Reshaping a minibinder against a STAS/SEC14 domain-containing protein

A methionine, flanked on its helix by leucines, marks the site studied here on a STAS/SEC14 domain-containing protein from Flammeovirgaceae. Polar and acidic side chains border this greasy patch. All structures are computed, and each effect reported is a model's prediction about the interface, not a measurement.

Target sequence: MELSDLKKFVDYKIESNCSLLYYRWKEESVEMNEDDYKLSITFLLNLIKEHKLRNVISNQLDKKFTIGLSIQDWMANLFKAVSGIGVEKIAFIESTELMIQLSLQQSVEESMKFQDKTSVLFFKTEKDAYKWILDKKE

Starting binder, 75 residues: SILQNAQILIRILKRKKNGEPSYFKPDKRFYDLVDDVIKELKEEIKKIKSKKKLKQYKDALDELIKLYKEFKASQ

Modelled complex:
């Protein structure tokens, strides 16, 4: 998959002032196959590792890709094998499509048992996600 | 595909049956979704010509119906 193909499916930005990777799946994600998804996730993970980011916002509002069991298992193995990830908070902005949202939640459940230092919450809006991410009470 | 959706629901229901922790909270939308997936799976089965594909779909349908009945009875 070329870098231009990645930009078809997902927009991302790094907000260094709050150690944040923000990414948003686009409606064109309906065209993704499993390899496209894997390459996209691997690229985003590499950004997190390269920039030593502690926070993630994953915007699922426009996502049109359901995470099947093969992908869920792949994600779990990836996170089991990965060391040195310092991510502290992941905020998911929920999909409006229930099947897509359920597939995301299940994938997160399978993957995050290998990342016990990471807090994960689901939000309906970007505003609430940012509020939680920016909460520095600790 | 409808088969993929059925397989995802099967895994969700198996996790609940086994008492595994879950972000999942059943509500009316969930029950409507499972009902719709079962209906669509039955409709797709009528169109399948391949014996191998037909077995896959029927096995998923039977498993989903079984787990769904068990789940509803436990609520």
């Amino acid at each position: 998959m070329e870098l231009s193909d990645l930009k078809k499916f997902v927009d991302y930005k790094i907000e260094s002032n709050c150690s944040l990777l923000y990414y948003r799946w686009k409606e064109e994600s309906v065209e993704m196959n499993e390899d496209d998804y894997k390459l996209s996730i691997t690229f985003l993970l590499n950004l997190i590792k390269e920039h030593k980011l502690r926070n993630v916002i994953s915007n699922q509002l426009d996502k049109k890709f359901t995470i099947g069991l093969s992908i869920q298992d792949w994600m779990a193995n990836l996170f089991k094998a990965v060391s040195g990830i310092g991510v502290e908070k992941i905020a998911f902005i929920e999909s409006t499509e229930l099947m897509i949202q359920l597939s995301l939640q299940q994938s997160v459940e399978e993957s995050m048992k290998f990342q016990d230092k990471t807090s994960v919450l689901f939000f309906k809006t970007e505003k609430d996600a940012y509020k939680w991410i920016l909460d520095k009470k600790e | 595909s409808i088969l993929q959706n059925a397989q995802i629901l099967i895994r969700i229901l198996k996790r609940k049956k086994n008492g595994e922790p879950s972000y999942f909270k059943p509500d009316k939308r969930f029950y409507d979704l499972v009902d719709d997936v079962i209906k669509e799976l039955k409709e797709e089965i009528k169109k399948i010509k391949s014996k191998k594909k037909l077995k896959q779909y029927k096995d998923a349908l039977d498993e989903l119906i079984k787990l769904y009945k068990e789940f509803k009875a436990s609520q």

The binder presents its first two helices and the loop between them. Replacements are always in the binder, and each design is made from and compared with the reference, the best design so far.

1. The Ile8Gln, Arg11Lys, Tyr23Asn variant's predicted grip on the target is looser than before. In helix 1, Gln8 gives up Ile8's packing on target Met99 and hydrogen-bonds to the backbone of target Ile67, while Lys11 loses arginine's bonds to target Gln72 and Asp73. In the loop, Asn23 only grazes a surface that tyrosine covered. Any of these losses could matter.

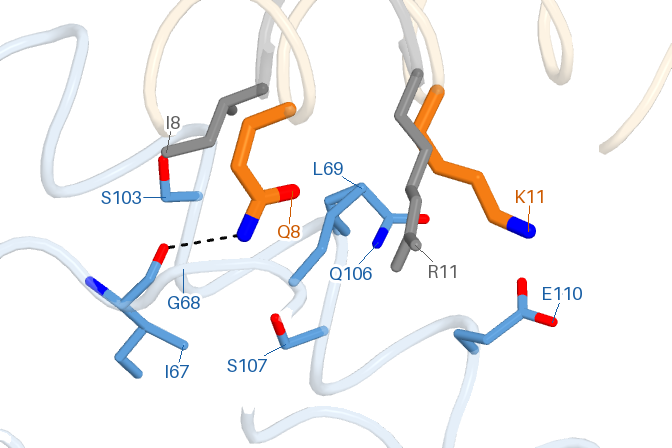
Ile8Gln and Arg11Lys near target Ile67, Leu69 and Gln106, with old side chains gray, new ones orange and target residues blue. Here and below, any dashes link polar atoms that lie close in one sampled model; only those that persist from model to model count as bonds in the text.

2. In the Asp27Asn, Asp36Asn, Leu67Ala variant, modelled recognition of the target is poorer. None of these positions, in the loop, helix 2 and helix 3 respectively, holds a lasting contact before or after. Local contacts offer no explanation, though a smaller residue at binder position 67 might loosen the fold.

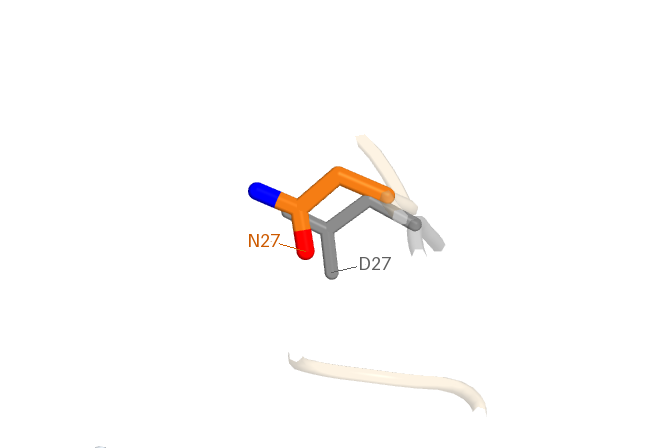
Asp27Asn, with no target residue near enough to draw.

3. Predicted binding by the Tyr23Gly, Phe24Ile, Tyr68Ser variant surpasses that of the reference. Gly23 sheds the ring's packing but keeps the backbone hydrogen bond to target Glu109. Ile24 reaches target Gln105 and Gln106 as well as Leu102, which phenylalanine already touched; binder position 68 stays out of contact. A trimmer loop may seat better, although no single replacement can be credited. All three are carried forward.

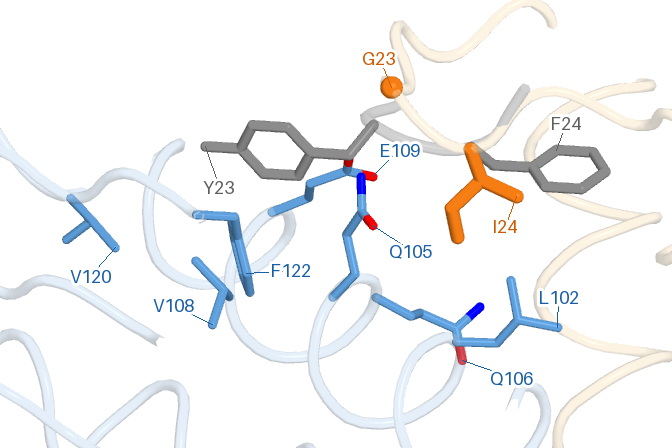
Tyr23Gly and Phe24Ile beside target Leu102, Gln105, Gln106 and Glu109.

4. Gln4Ala, Ile8Phe and Leu33Ala: a much worse binder in the prediction. The model cannot place it reliably, so its contacts are unknown. In the reference, Gln4 rests on target Gly68, Ile8 on target Met99 and Ser103, and Leu33 of helix 2 on target Leu98 and Met99. The ring may crowd the interface while the alanines leave gaps.

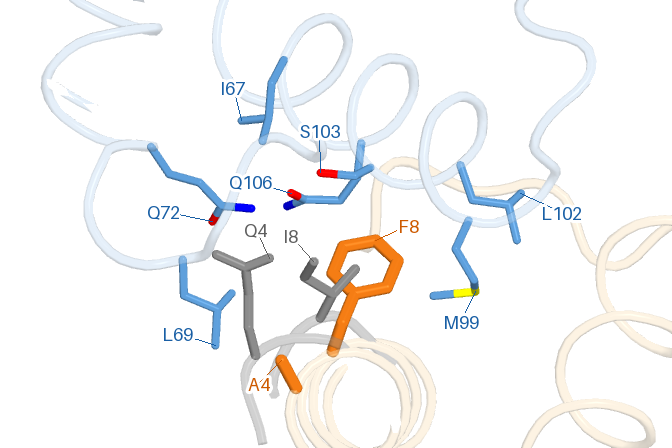
Ile8Phe and Gln4Ala, with target Leu69, Met99 and Ser103.

5. It seems from the model that Gln4His, Arg15Tyr and Arg29Trp, placed together in the reference, are strongly unfavorable to binding. No dependable arrangement emerges. Tyrosine cannot reproduce the salt bridge from Arg15, in helix 1, to target Glu110, and tryptophan may be too rigid to lie along target Leu98 as Arg29 of helix 2 does.

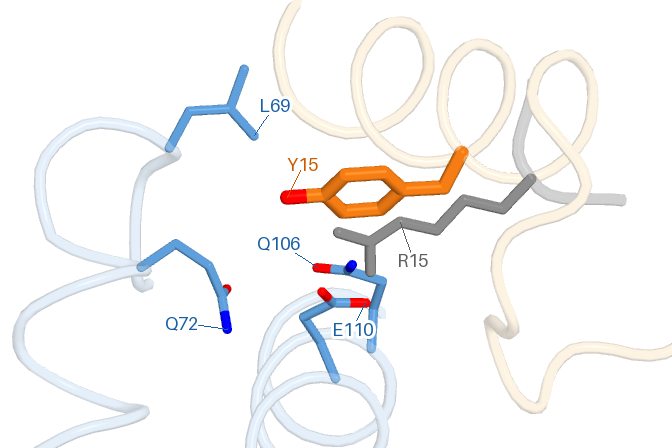
Arg15Tyr near target Gln106 and Glu110.

6. By the model's reckoning, the Asn5Phe, Arg11Glu, Gly23Thr variant is a far weaker binder than the reference. Phe5 adds packing on target Thr66, and Thr23 adds hydrogen bonds to target Gln105 and Glu109. Glu11, however, retains only the contact with target Leu69. Reversing the charge that paired with target Asp73 plausibly outweighs those gains.

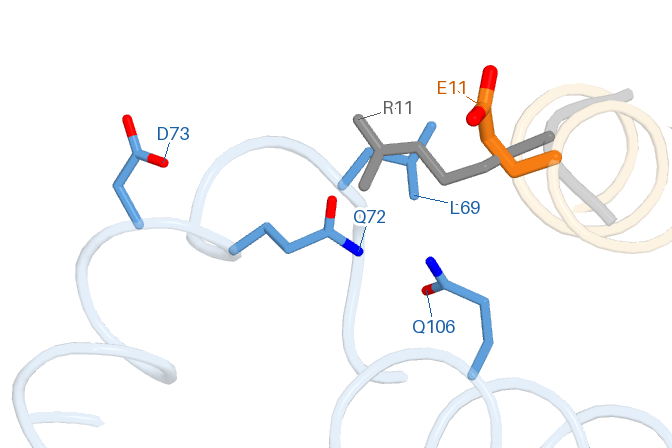
Arg11Glu beside target Leu69, Gln72 and Asp73.

7. The Gln4Glu, Ile8Val, Arg29Glu variant's computed hold on the target is looser than before. Val8 keeps isoleucine's contacts and adds target Gly68, and Glu29 still lies on target Leu98. But Glu4 sits near the like charge of target Glu34, and the binder loop loses its hydrogen bonds to target Glu109. Extra negative charge probably suits this acidic surface poorly.

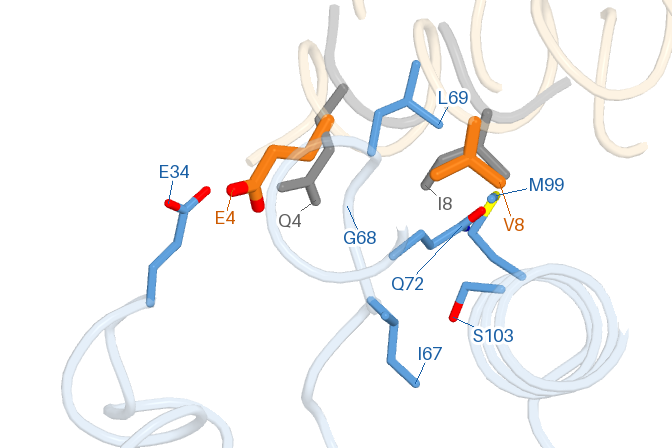
Ile8Val and Gln4Glu near target Glu34, Gly68 and Met99.

8. In the Gln4His, Asn5Leu, Arg11Leu variant, predicted recognition is far poorer, and the binder finds no trustworthy position. Leucine at 5 could in principle pack on target Met99, as asparagine does. At 11 it cannot supply arginine's bonds to target Gln72 and Asp73, which is one possible cause.

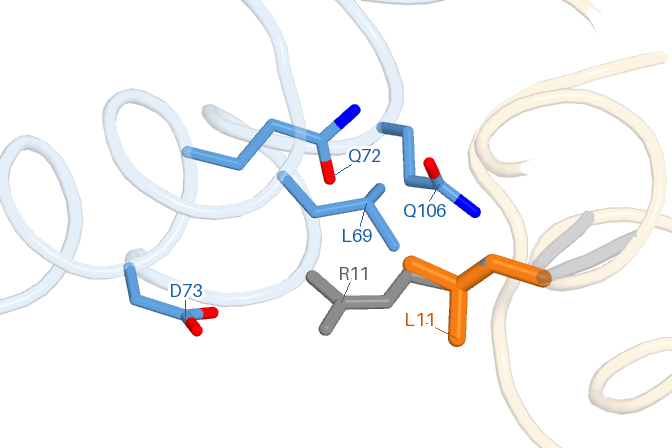
Arg11Leu, laid onto the earlier design's pose, with target Leu69, Gln72 and Asp73.

9. Modelled binding by the Ser22Arg, Gly23Lys, Arg29Tyr variant trails that of the reference by a wide margin. Ser22 and the Gly23 backbone both hydrogen-bond to target Glu109, whereas their long, basic successors scarcely reach it. Tyr29 only brushes target Leu98. Opposite charge apparently cannot substitute for a closely fitted loop.

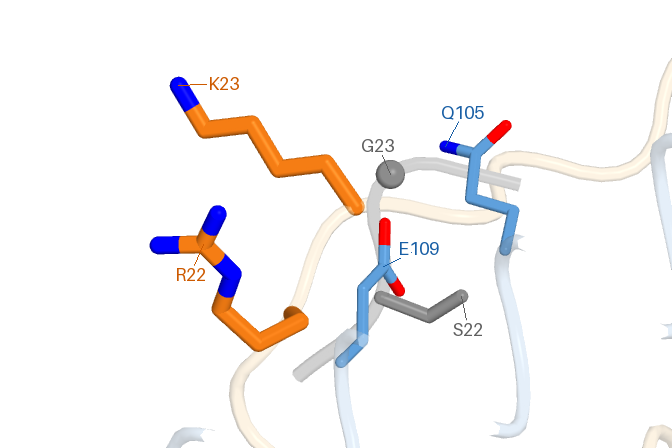
Gly23Lys and Ser22Arg near target Gln105 and Glu109.

10. Arg11Phe, Arg29Phe and Leu33Phe: a much worse binder, as computed. The rings at 29 and 33 keep their predecessors' partners. Phe11 packs broadly but forms no bonds to target Gln72 or Asp73, and binder Gln4 and Gln7 lose touch with target Gly68 and Leu69. The added bulk may displace the start of helix 1.

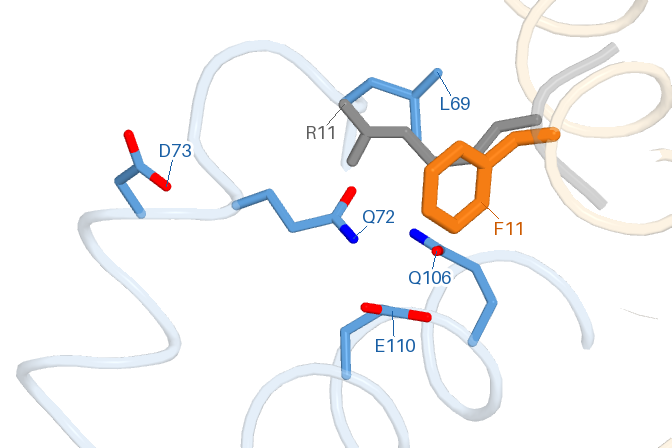
Arg11Phe among target Leu69, Gln72, Asp73 and Glu110.

11. It seems that Asn5Gln, Arg11Lys and Glu20Arg together are inconsequential for predicted binding. Gln5 stays on target Met99. Lys11 preserves the packing and the hydrogen bond to target Gln72, though not the bridge to Asp73. In the loop, Arg20 trades a salt bridge with target Lys113 for one with Glu110, and binder Arg15 gains another with target Glu109. Gains may offset losses; the reference is unchanged.

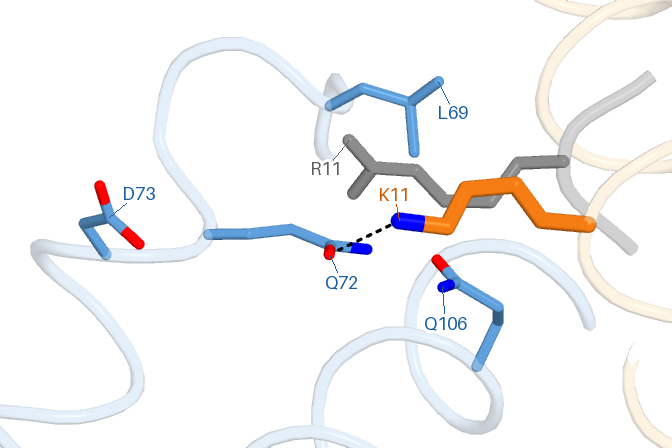
Arg11Lys beside target Gln72, Asp73 and Gln106.

12. By the model's reckoning, the Ile8Leu, Arg15Ser, Ile24Asn variant binds far more weakly than the reference. Leu8 leaves target Met99 for the stretch from Ile67 to Leu69. Ser15 hydrogen-bonds to target Gln106 in place of bridging to Glu110, and Asn24 loses all of isoleucine's packing. Both helix and loop appear less well anchored.

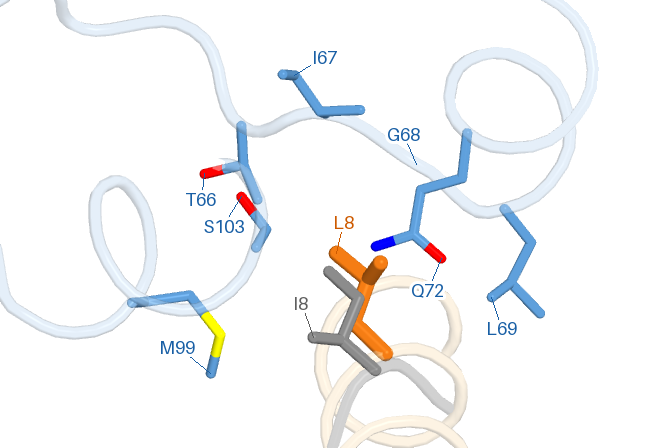
Ile8Leu near target Ile67, Gly68, Leu69 and Met99.

13. The Ile8Val, Pro26Leu, Tyr31Phe variant's predicted grip is tighter than before. Val8 holds target Met99 and Ser103 and adds Gly68, suggesting that a compact branched side chain fits here. Positions 26, in the loop, and 31, in helix 2, make no sustained target contact but could act through the fold. Valine also appears in the weaker design 7, so it cannot take sole credit. All three replacements enter the reference.

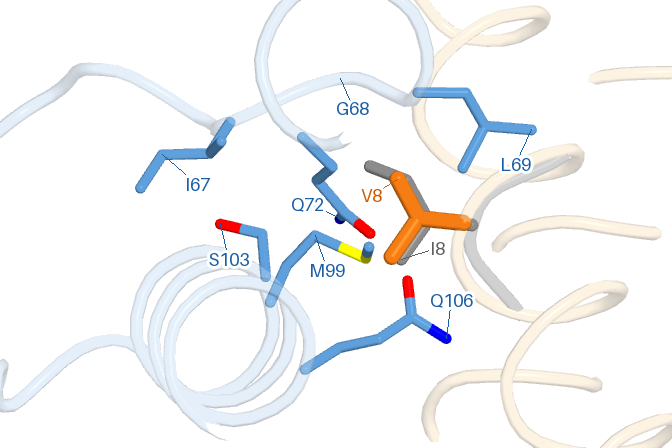
Ile8Val among target Gly68, Met99 and Ser103.

14. In the Ile12Leu, Arg15Gln, Glu20Ala variant, computed recognition is poorer. Ile12 of helix 1 packs on target Gln106, which leucine merely skims. Gln15 offers neutral hydrogen bonds to target Gln106 and Glu110 instead of a salt bridge. Ala20 removes a like charge near target Glu110, but that relief seems insufficient.

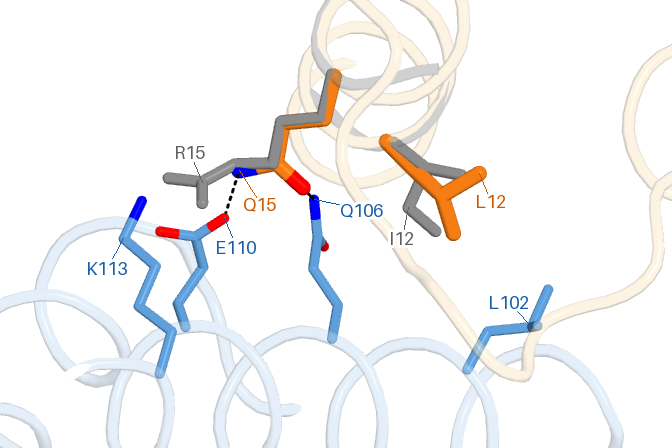
Arg15Gln and Ile12Leu near target Leu102, Gln106 and Glu110.

15. Predicted binding by the Leu9Trp, Arg29Thr, Leu33Tyr variant falls far behind that of the reference. The model settles on no convincing complex. Leu9 of helix 1 and Leu33 both meet target Met99 in the reference, and two large rings may not fit there. Threonine may also be too short to cover target Leu98.

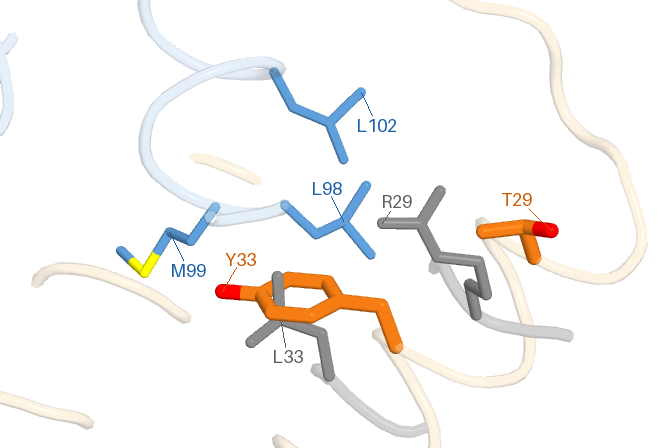
Leu33Tyr and Arg29Thr, with target Leu98, Met99 and Leu102.

16. Asn5Tyr, Leu9Tyr and Arg11Asn: a much worse binder, according to the model. Both tyrosines keep target Met99, with Tyr5 adding a hydrogen bond to target Thr66 and Tyr9 reaching target Leu102. Yet binder Val8 slips off that methionine, and Asn11 retains only target Gln106. The new contacts seem to come at the expense of better ones.

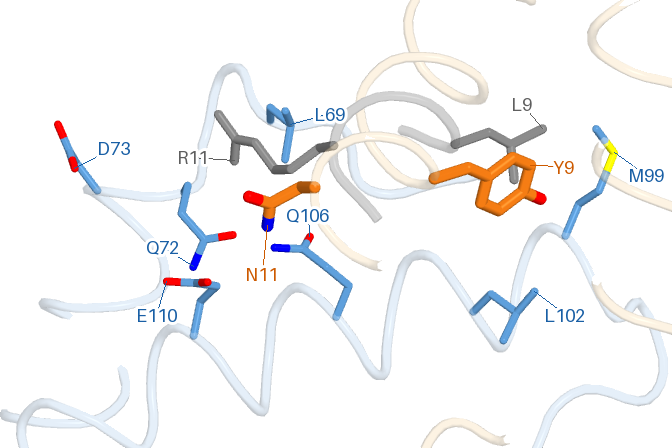
Arg11Asn and Leu9Tyr, with target Asp73, Met99, Leu102 and Gln106.

17. It seems that Gln7Tyr, Arg11Tyr and Leu33Gly, placed in the reference, are unfavorable to modelled binding. Tyr11 hydrogen-bonds to target Gln72 and Glu110 but forfeits the bridge to Asp73. Tyr7 hardly meets target Leu69, on which glutamine rested. Gly33 gives up nearly all packing on target Leu98 and Met99 and may also destabilize helix 2.

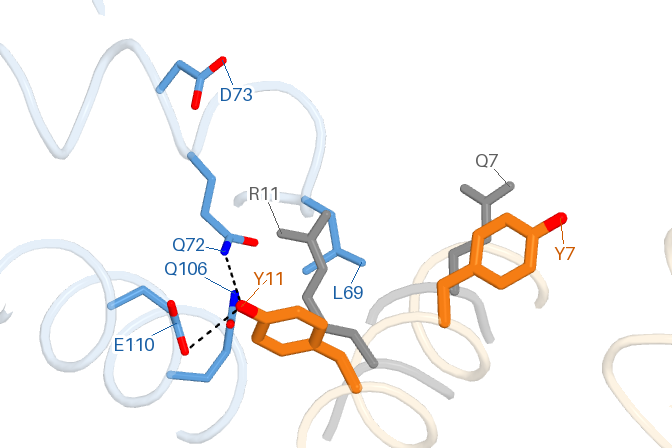
Arg11Tyr and Gln7Tyr near target Leu69, Gln72 and Glu110.

18. By the model's reckoning, the Leu9Met, Arg11Leu, Leu33Met variant is a weaker binder than the reference. The flexible methionines preserve the leucines' contacts with target Leu98 and Met99. Leu11 keeps only target Leu69, making the loss of arginine's polar bonds the likeliest cause, though it is not tested alone.

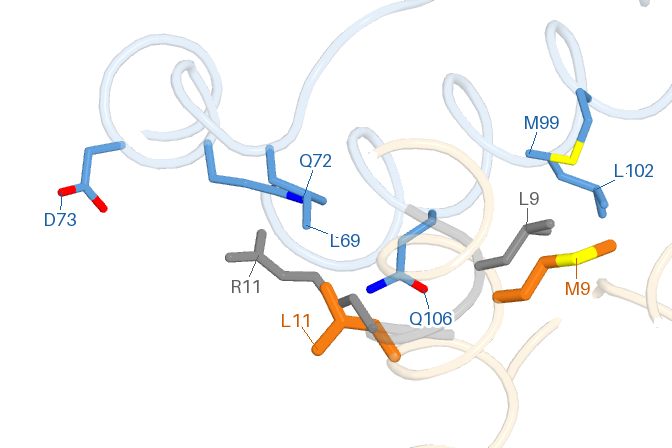
Arg11Leu and Leu9Met, with target Leu69, Gln72, Asp73 and Met99.

Design 13 is the best overall, with a confidently modelled interface and better predicted binding than the start. It carries Ile8Val, Tyr23Gly, Phe24Ile, Pro26Leu, Tyr31Phe and Tyr68Ser.

Final sequence: SILQNAQVLIRILKRKKNGEPSGIKLDKRFFDLVDDVIKELKEEIKKIKSKKKLKQYKDALDELIKLSKEFKASQ

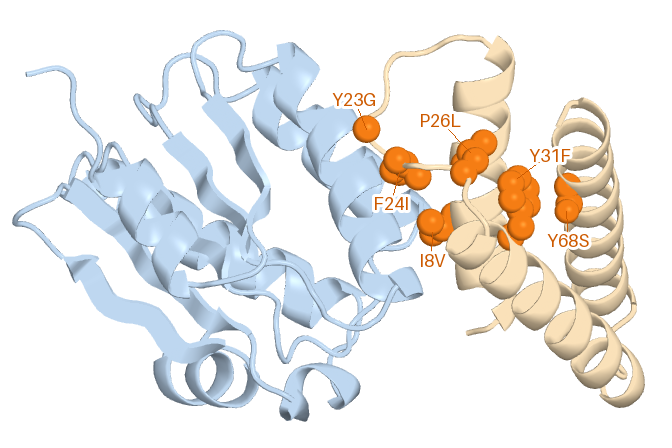
The final complex, with the target pale blue, the binder pale orange and side chains that differ from the start as orange spheres.

Because replacements come in groups, preferences at single positions remain inferences. The predictions favor moderate aliphatic side chains over the target's Leu98, Met99, Leu102 and neighboring Gln106, supplied by binder Val8, Leu9, Ile12, Ile24 and Leu33. Binder Arg29 and Phe30 complete this cover, while Gln4 and Gln7 rest on target Gly68 and Leu69.

At the acidic border, the predictions favor long, basic side chains: Arg11 for target Gln72 and Asp73, with lysine tolerated in one combination, and Arg15 for target Glu110. Small loop residues, Ser22 and Gly23, suit hydrogen bonding to target Glu109. The changes to avoid, on this computed evidence, are new aromatic bulk around target Leu98 and Met99, truncation of binder Leu33, long side chains at binder positions 22 and 23, acids at 4 or 11, and loss of positive charge at 11 or 15.